The surface covered by the binder comprised a helical stretch, neighbouring strands and nearby loops, with charged and hydrophobic side chains lying close together. It belonged to an ArsR family transcriptional regulator from Aurantimonas, possibly a single domain of that protein, and the binder was a nanobody. All structures and outcomes described here were predicted by computation, and none was measured in an experiment.

Target sequence: MSDNPDLRNLGLTPTRIFLMHRLNEGPEEDCVGLEMNEMTGRELHTADYLTGAKLAEVVPGWRMTFWYRLTPRGREMMQVLSALGL

Starting nanobody sequence: QVQLQESGGGLVQAGGSLRLSCAASGRISIIIIMGWYRQAPGKEREFVATINLSGVTDYADSVKGRFTISRDNAKNTVYLQMNSLKPEDTAVYYCAAIAGLEGDDMDTKDYKAYWGQGTQVTVSS

The two are predicted to dock like this:
């Protein structure tokens, strides 16, 4: 994964991009994302950054679970990342 | 173990205000996110508000502009200021948090969700 200066200006380090890919798995109509109980503490801190950047959001799930998923802006960013080969 | 204890609920006239508090106790290393959910009789649980470690807030559309969430990290406490209350705000309000305990490994799945027992808010017309 290459460093891109424009992505660094947006705060998208390789670790943050990797987590965005994990959050983007599955069809776009799938609103699941990742359950917080399936994430490490380090991943939860990374996801916190993405929430502050408006690229991810926390949603309540079934049986009182909490999930991170990409926002519409986050899904648009995934298209940009894909075009750059990231 | 983490315990969440809500307080500040009660009976209030429509148009009034209440401030809920939720204090987290235990051997807590860090709380990633805290939030409020509510459940009215005969209805499904509804998201109300969250605030993350960085202070970023999110609200349900039904409460935007009327409710404000805040947190005091030194006290491990989250607050929900509820203004312009309506009868449809009547519910049991639950505090929730995702937290790591002292000794938890950042590279494992040790962080867990915790829930309070709820506090009743009743808004009369």
């Amino acid at each position: 994964m290459s460093d891109n200066p424009d992505l660094r200006n947006l705060g998208l380090t390789p670790t943050r991009i990797f987590l965005m890919h994990r959050l983007n798995e599955g069809p776009e109509e799938d609103c699941v994302g990742l359950e917080m109980n399936e994430m490490t503490g380090r991943e939860l801190h990374t996801a916190d950054y993405l929430t502050g950047a408006k690229l991810a959001e926390v949603v309540p799930g079934w049986r009182m679970t909490f999930w991170y998923r990409l926002t519409p802006r986050g899904r648009e960013m995934m298209q940009v990342l894909s075009a750059l080969g990231l | 173990q983490v315990q969440l204890q809500e307080s500040g609920g009660g009976l209030v006239q429509a148009g009034g205000s209440l401030r809920l508090s939720c204090a987290a106790s235990g051997r807590i290393s860090i709380i990633i996110i805290m939030g409020w959910y509510r459940q009215a009789p005969g209805k499904e649980r509804e998201f109300v508000a969250t605030i993350n470690l960085s202070g970023v807030t999110d609200y349900a559309d039904s409460v935007k502009g009327r409710f404000t969430i805040s947190r005091d990290n030194a006290k491990n406490t989250v607050y929900l200021q509820m203004n312009s209350l309506k009868p449809e705000d009547t519910a049991v309000y639950y505090c929730a948090a995702i937290a790591g305990l002292e000794g938890d490994d950042m590279d494992t799945k040790d962080y867990k969700a915790y829930w309070g027992q709820g506090t009743q808010v009743t808004v009369s017309s």

Residues were numbered sequentially along each chain, without an antibody numbering scheme. Each variant was made from the best design so far and compared with it.

The first variant carried D107Y in CDR3. The starting design had no reliable placement on the target, so Asp107 had no assignable partners. The variant ranked lower. Its placement was also uncertain, leaving no contacts to explain the result.

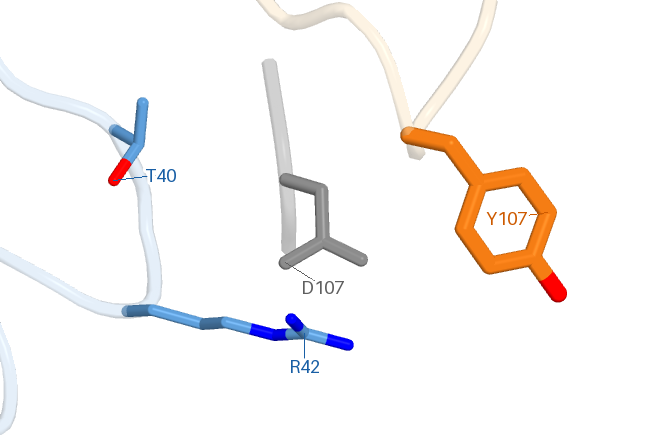
D107Y near target Thr40 and Arg42, with the old side chain in gray, the new one in orange and target residues in blue. Each close-up shows one of several predicted models, with close polar atoms joined by dashes; the text counts only contacts that most of the models share.

N52K replaced Asn52 in CDR2, whose contacts were likewise unknown. Predicted affinity decreased. The lysine variant had no dependable pose from which to infer a cause.

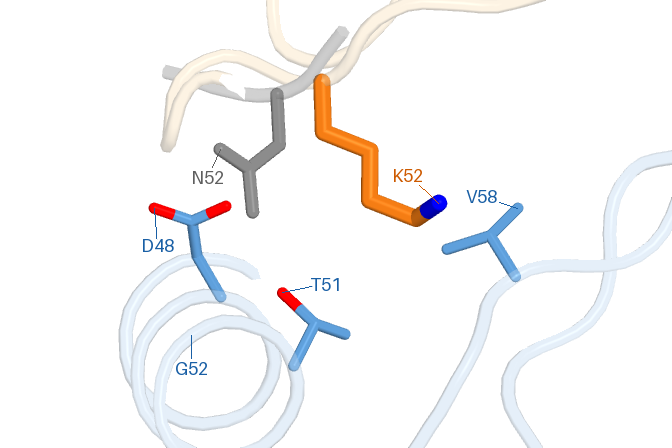
N52K beside target Asp48, Thr51, Gly52 and Val58.

N52F exchanged the same asparagine for an aromatic residue. The ranking stayed about level. The complex remained poorly defined, and the starting sequence was retained.

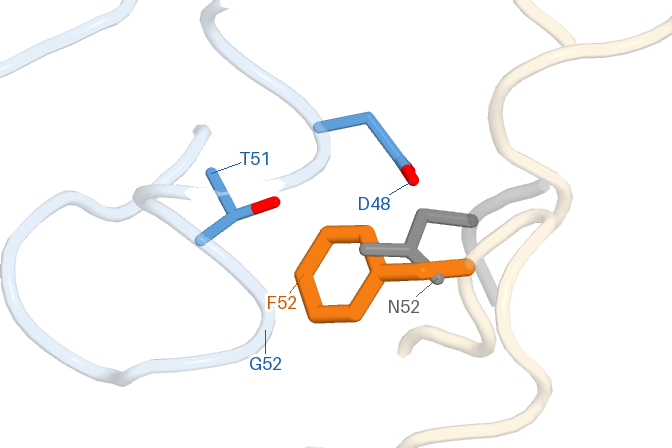
N52F with target Asp48, Thr51 and Gly52.

D58L changed Asp58 in CDR2, another residue without an established partner. This variant ranked far higher and became the best design so far. The nanobody now had a credible placement, with its Leu58 resting against target Pro60. Leucine probably suited the nonpolar proline ring, whereas burying an aspartate there would mean stripping water from a charged group.

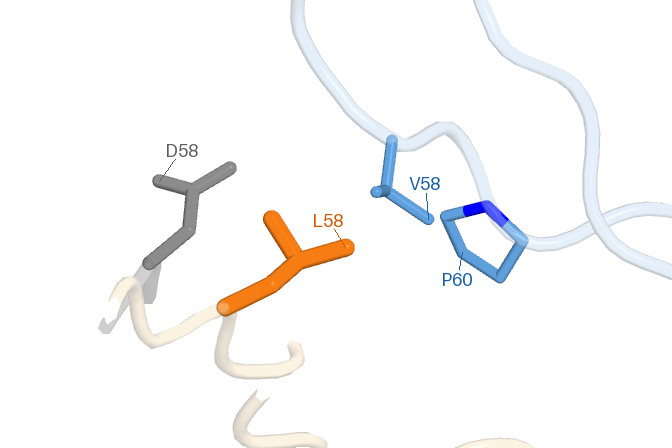
D58L next to target Val58 and Pro60.

G100M added a side chain at CDR3 Gly100, which had made no consistent contact with the target. The substitution was predicted to strengthen binding and was carried forward with D58L. Met100 lay against target Gly41, plausibly covering backbone that a glycine leaves exposed. Other contacts shifted and may have contributed: binder Ile32 moved from target His45 to Leu44, and binder Ile33 from target Val58 to Met64.

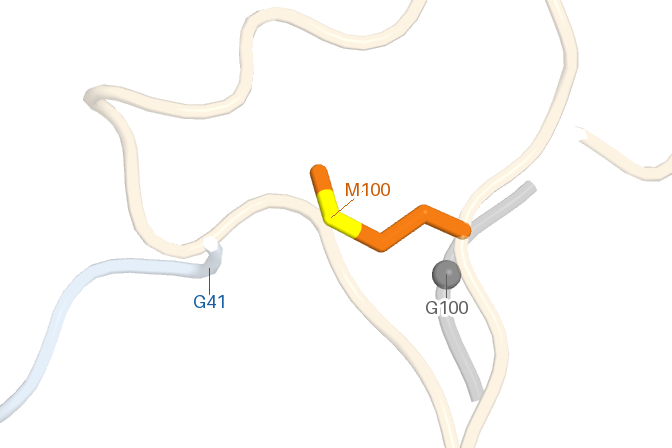
G100M alongside target Gly41.

D107Y was tried again in the D58L+G100M design, where Asp107 formed a salt bridge with target Arg42. It ranked worse. Tyr107 hydrogen-bonded to the arginine and lay against it, but these neutral interactions apparently did not make up for the lost charge pair.

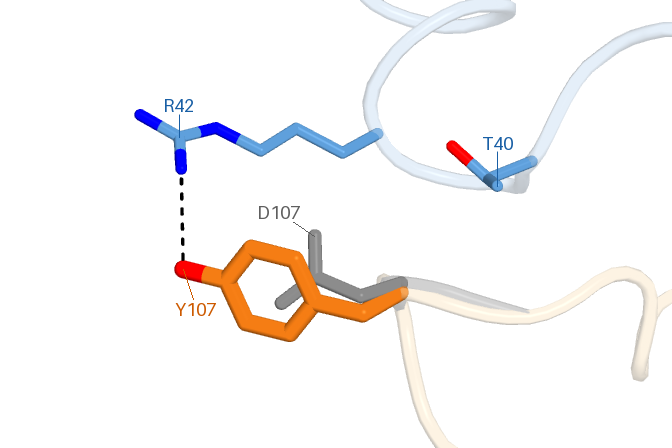
D107Y shown with target Thr40 and Arg42.

T108Y altered the adjacent CDR3 residue, Thr108, whose backbone hydrogen-bonded to the backbone of target Gly41. Predicted affinity was essentially unchanged, and threonine was kept. Tyr108 made the same bond, which suggested that this position contributed mainly through its main chain.

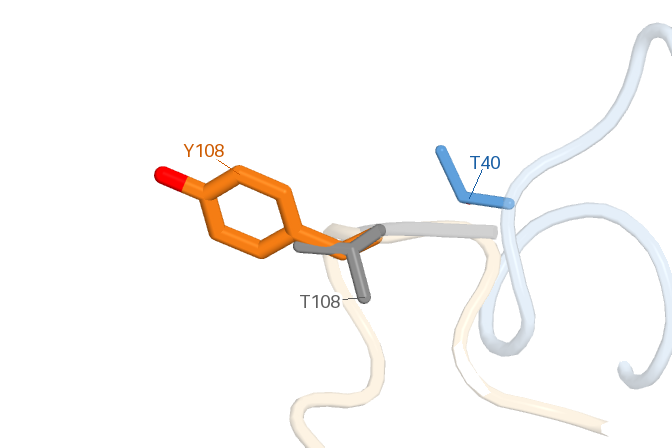
T108Y near target Thr40.

D107V put a small branched hydrophobe in place of the aspartate paired with target Arg42. The variant ranked far lower. Val107 only grazed target Thr40 and Arg42, and binder Ile33 and Tyr37 lost interactions with target Met64. Valine offered neither the charge of aspartate nor the reach and hydroxyl of tyrosine, a likely reason for the larger penalty.

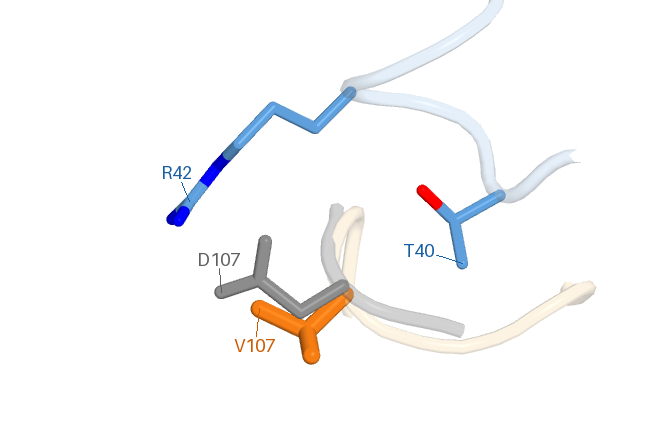
D107V beside target Thr40 and Arg42.

N52R returned to binder Asn52, which by now hydrogen-bonded to target Asp48 and Thr51 and sat against Asp48. This substitution was predicted to impair binding. Arg52 touched target Asp48 and Val58 but kept neither hydrogen bond, and it formed no salt bridge despite the nearby acid. Together with the earlier lysine result, this suggested that a long cationic side chain fitted the site poorly.

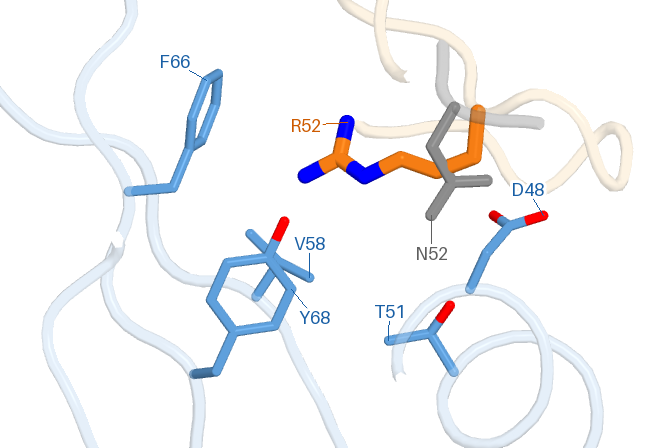
N52R among target Asp48, Thr51, Val58, Phe66 and Tyr68.

I98R introduced a charge in CDR3 where Ile98 had nestled against target Met36 and Met64. The design ranked lower. Arg98 retained both methionine contacts and added hydrogen bonds to target Asn37 and the Met64 backbone, while binder Ile33 lost its contact with Met64. The new bonds probably did not repay the cost of placing a charge in largely nonpolar surroundings.

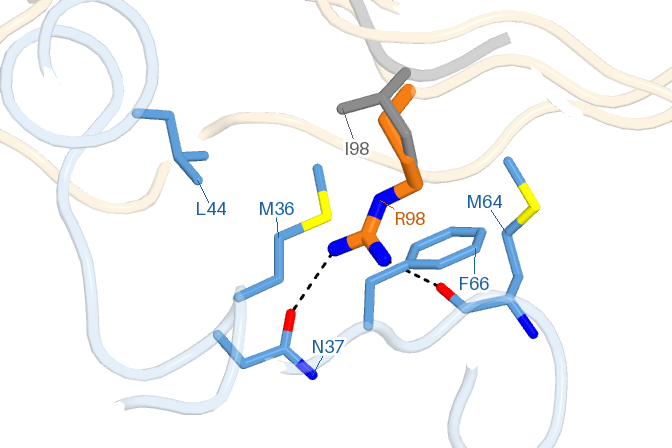
I98R with target Met36, Asn37, Leu44, Met64 and Phe66.

N52F was then repeated in the D58L+G100M design, removing the asparagine's hydrogen bonds to target Asp48 and Thr51. Predicted affinity increased, making this the best design so far. Phe52 settled against target Val58 and Phe66, and binder Ser54 now hydrogen-bonded to target Asp48 through both backbone and side chain. The ring seemed to extend the hydrophobic contact with the strands while serine satisfied the acid. The same substitution had been neutral in the starting design, so its benefit may have depended on an already seated interface.

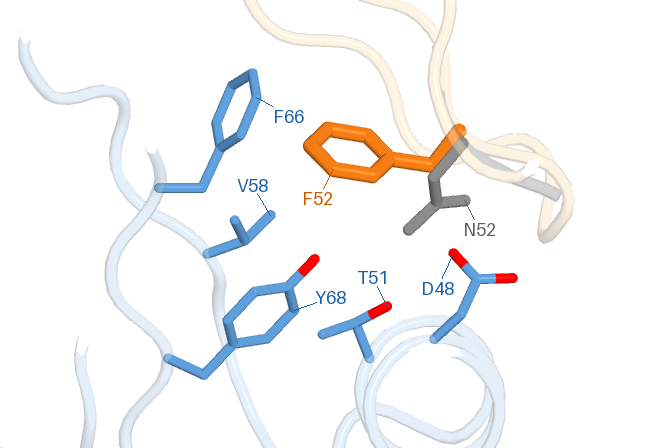
N52F among target Asp48, Thr51, Val58, Phe66 and Tyr68.

S54G removed the side chain of CDR2 Ser54, which touched target Asp48 and made those hydrogen bonds. It was predicted to weaken binding greatly. Gly54 scarcely reached the aspartate, and binder Ile32, Ile33 and Tyr37 each lost a contact. Loss of the hydroxyl was the simplest explanation, perhaps compounded by a more flexible loop.

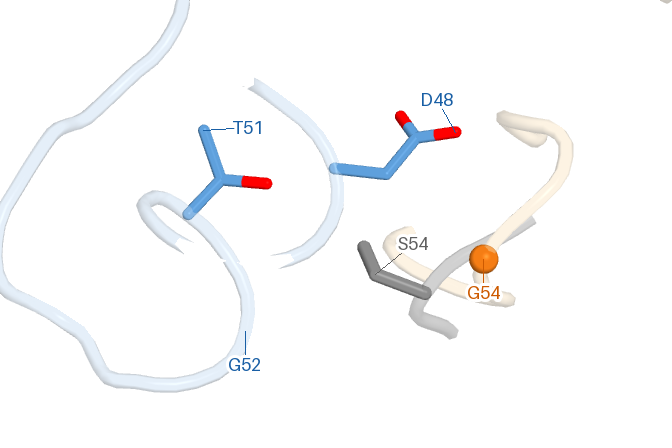
S54G near target Asp48, Thr51 and Gly52.

V56I lengthened CDR2 Val56, which rested on target Thr51, by one carbon. The variant ranked far worse. Ile56 contacted target Gly52 instead, hinting that the larger side chain could not occupy the same spot. That modest shift did not fully explain the size of the drop.

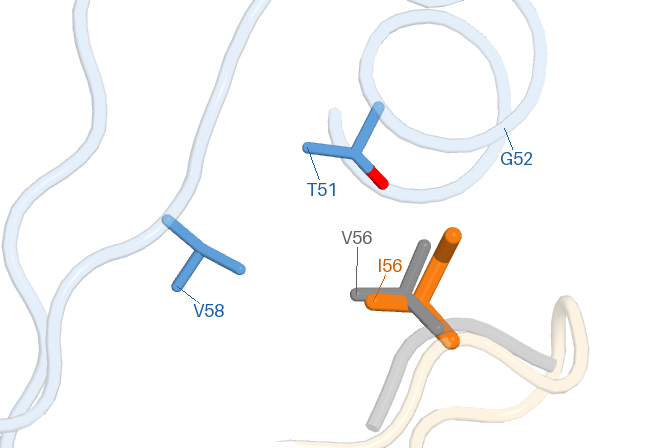
V56I beside target Thr51, Gly52 and Val58.

I98W placed a large aromatic residue at binder Ile98, which in this design touched only target Met64. The ranking hardly moved, and isoleucine stayed. Trp98 reached target Met36 and Phe66 but left Met64, with which binder Ile33 and Tyr37 also lost interactions. One set of largely hydrophobic contacts appeared to have been traded for another of similar value.

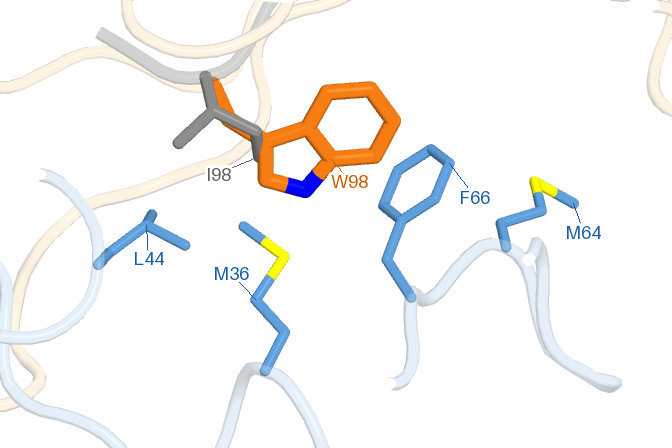
I98W with target Met36, Leu44, Met64 and Phe66.

K109F replaced CDR3 Lys109, which lay along target Glu38 and Thr40. Predicted affinity decreased sharply. Phe109 found no lasting partner, and in CDR2, Ser54 lost its hydrogen bonds to target Asp48. A flexible, positive side chain probably suited the polar surface around the glutamate better than a rigid ring, although no salt bridge had been seen there.

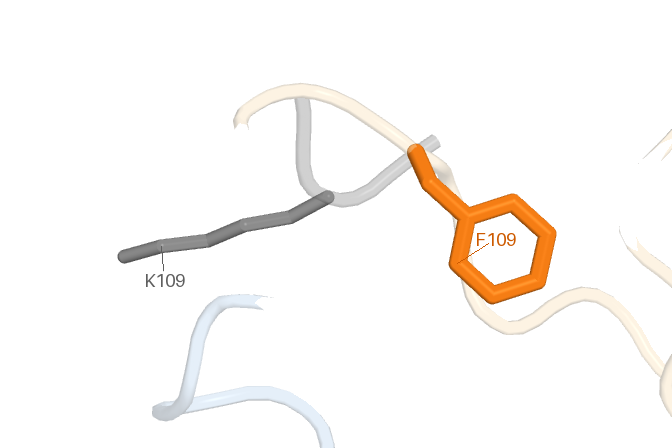
K109F, with the previous binder superimposed on the new pose and no target residue near enough to draw.

V56Q put a longer, polar side chain where binder Val56 met target Thr51. This variant ranked much lower. Gln56 merely brushed target Thr51 and Val58, and binder Ser54 lost its side-chain hydrogen bond to target Asp48. Since both a nonpolar and a polar enlargement had fared badly, size seemed to be the constraint at this position.

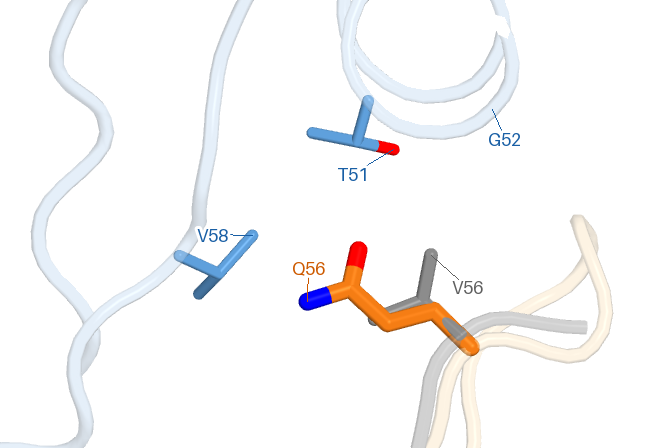
V56Q next to target Thr51, Gly52 and Val58.

The best design overall was N52F+D58L+G100M. It ranked far higher than the start, and its interface was predicted with moderate confidence.

Final nanobody sequence: QVQLQESGGGLVQAGGSLRLSCAASGRISIIIIMGWYRQAPGKEREFVATIFLSGVTLYADSVKGRFTISRDNAKNTVYLQMNSLKPEDTAVYYCAAIAMLEGDDMDTKDYKAYWGQGTQVTVSS

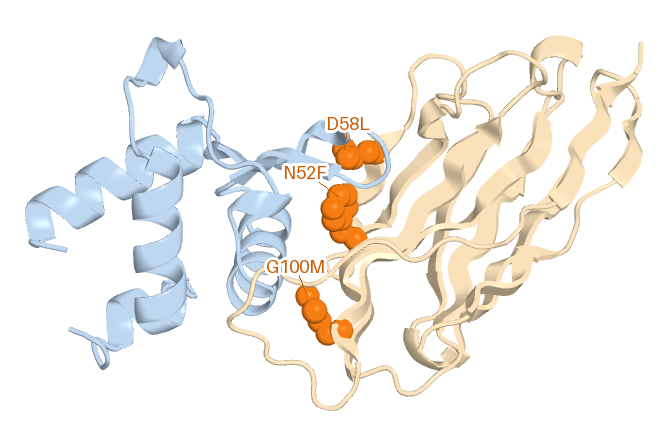
The whole final complex, with the target in pale blue, the binder in pale orange and side chains that differ from the start as orange spheres.

The predictions favored a binder that covered the target's strands with hydrophobic side chains: Leu58 on target Val58, Pro60 and Phe66, and Phe52 on target Val58 and Phe66. Binder Ile33, Ile98 and the framework residues Tyr37 and Trp115 gathered around target Met64, and position 98 accepted isoleucine or tryptophan about equally. Along the helical stretch, the preferred binder residues were a hydrogen-bonding serine at 54 facing target Asp48 and a compact valine at 56 against target Thr51.

In CDR3, the predictions favored methionine at 100 over target Gly41, an acidic residue at 107 paired with target Arg42, and lysine at 109 beside target Glu38. Binder positions 106 and 108 held the Gly41 region through backbone hydrogen bonds, and 108 tolerated a larger side chain. The changes to avoid in the binder were positive charge at 52 or 98, aspartate at 58, glycine at 54, extra bulk at 56, a neutral residue at 107 and phenylalanine at 109.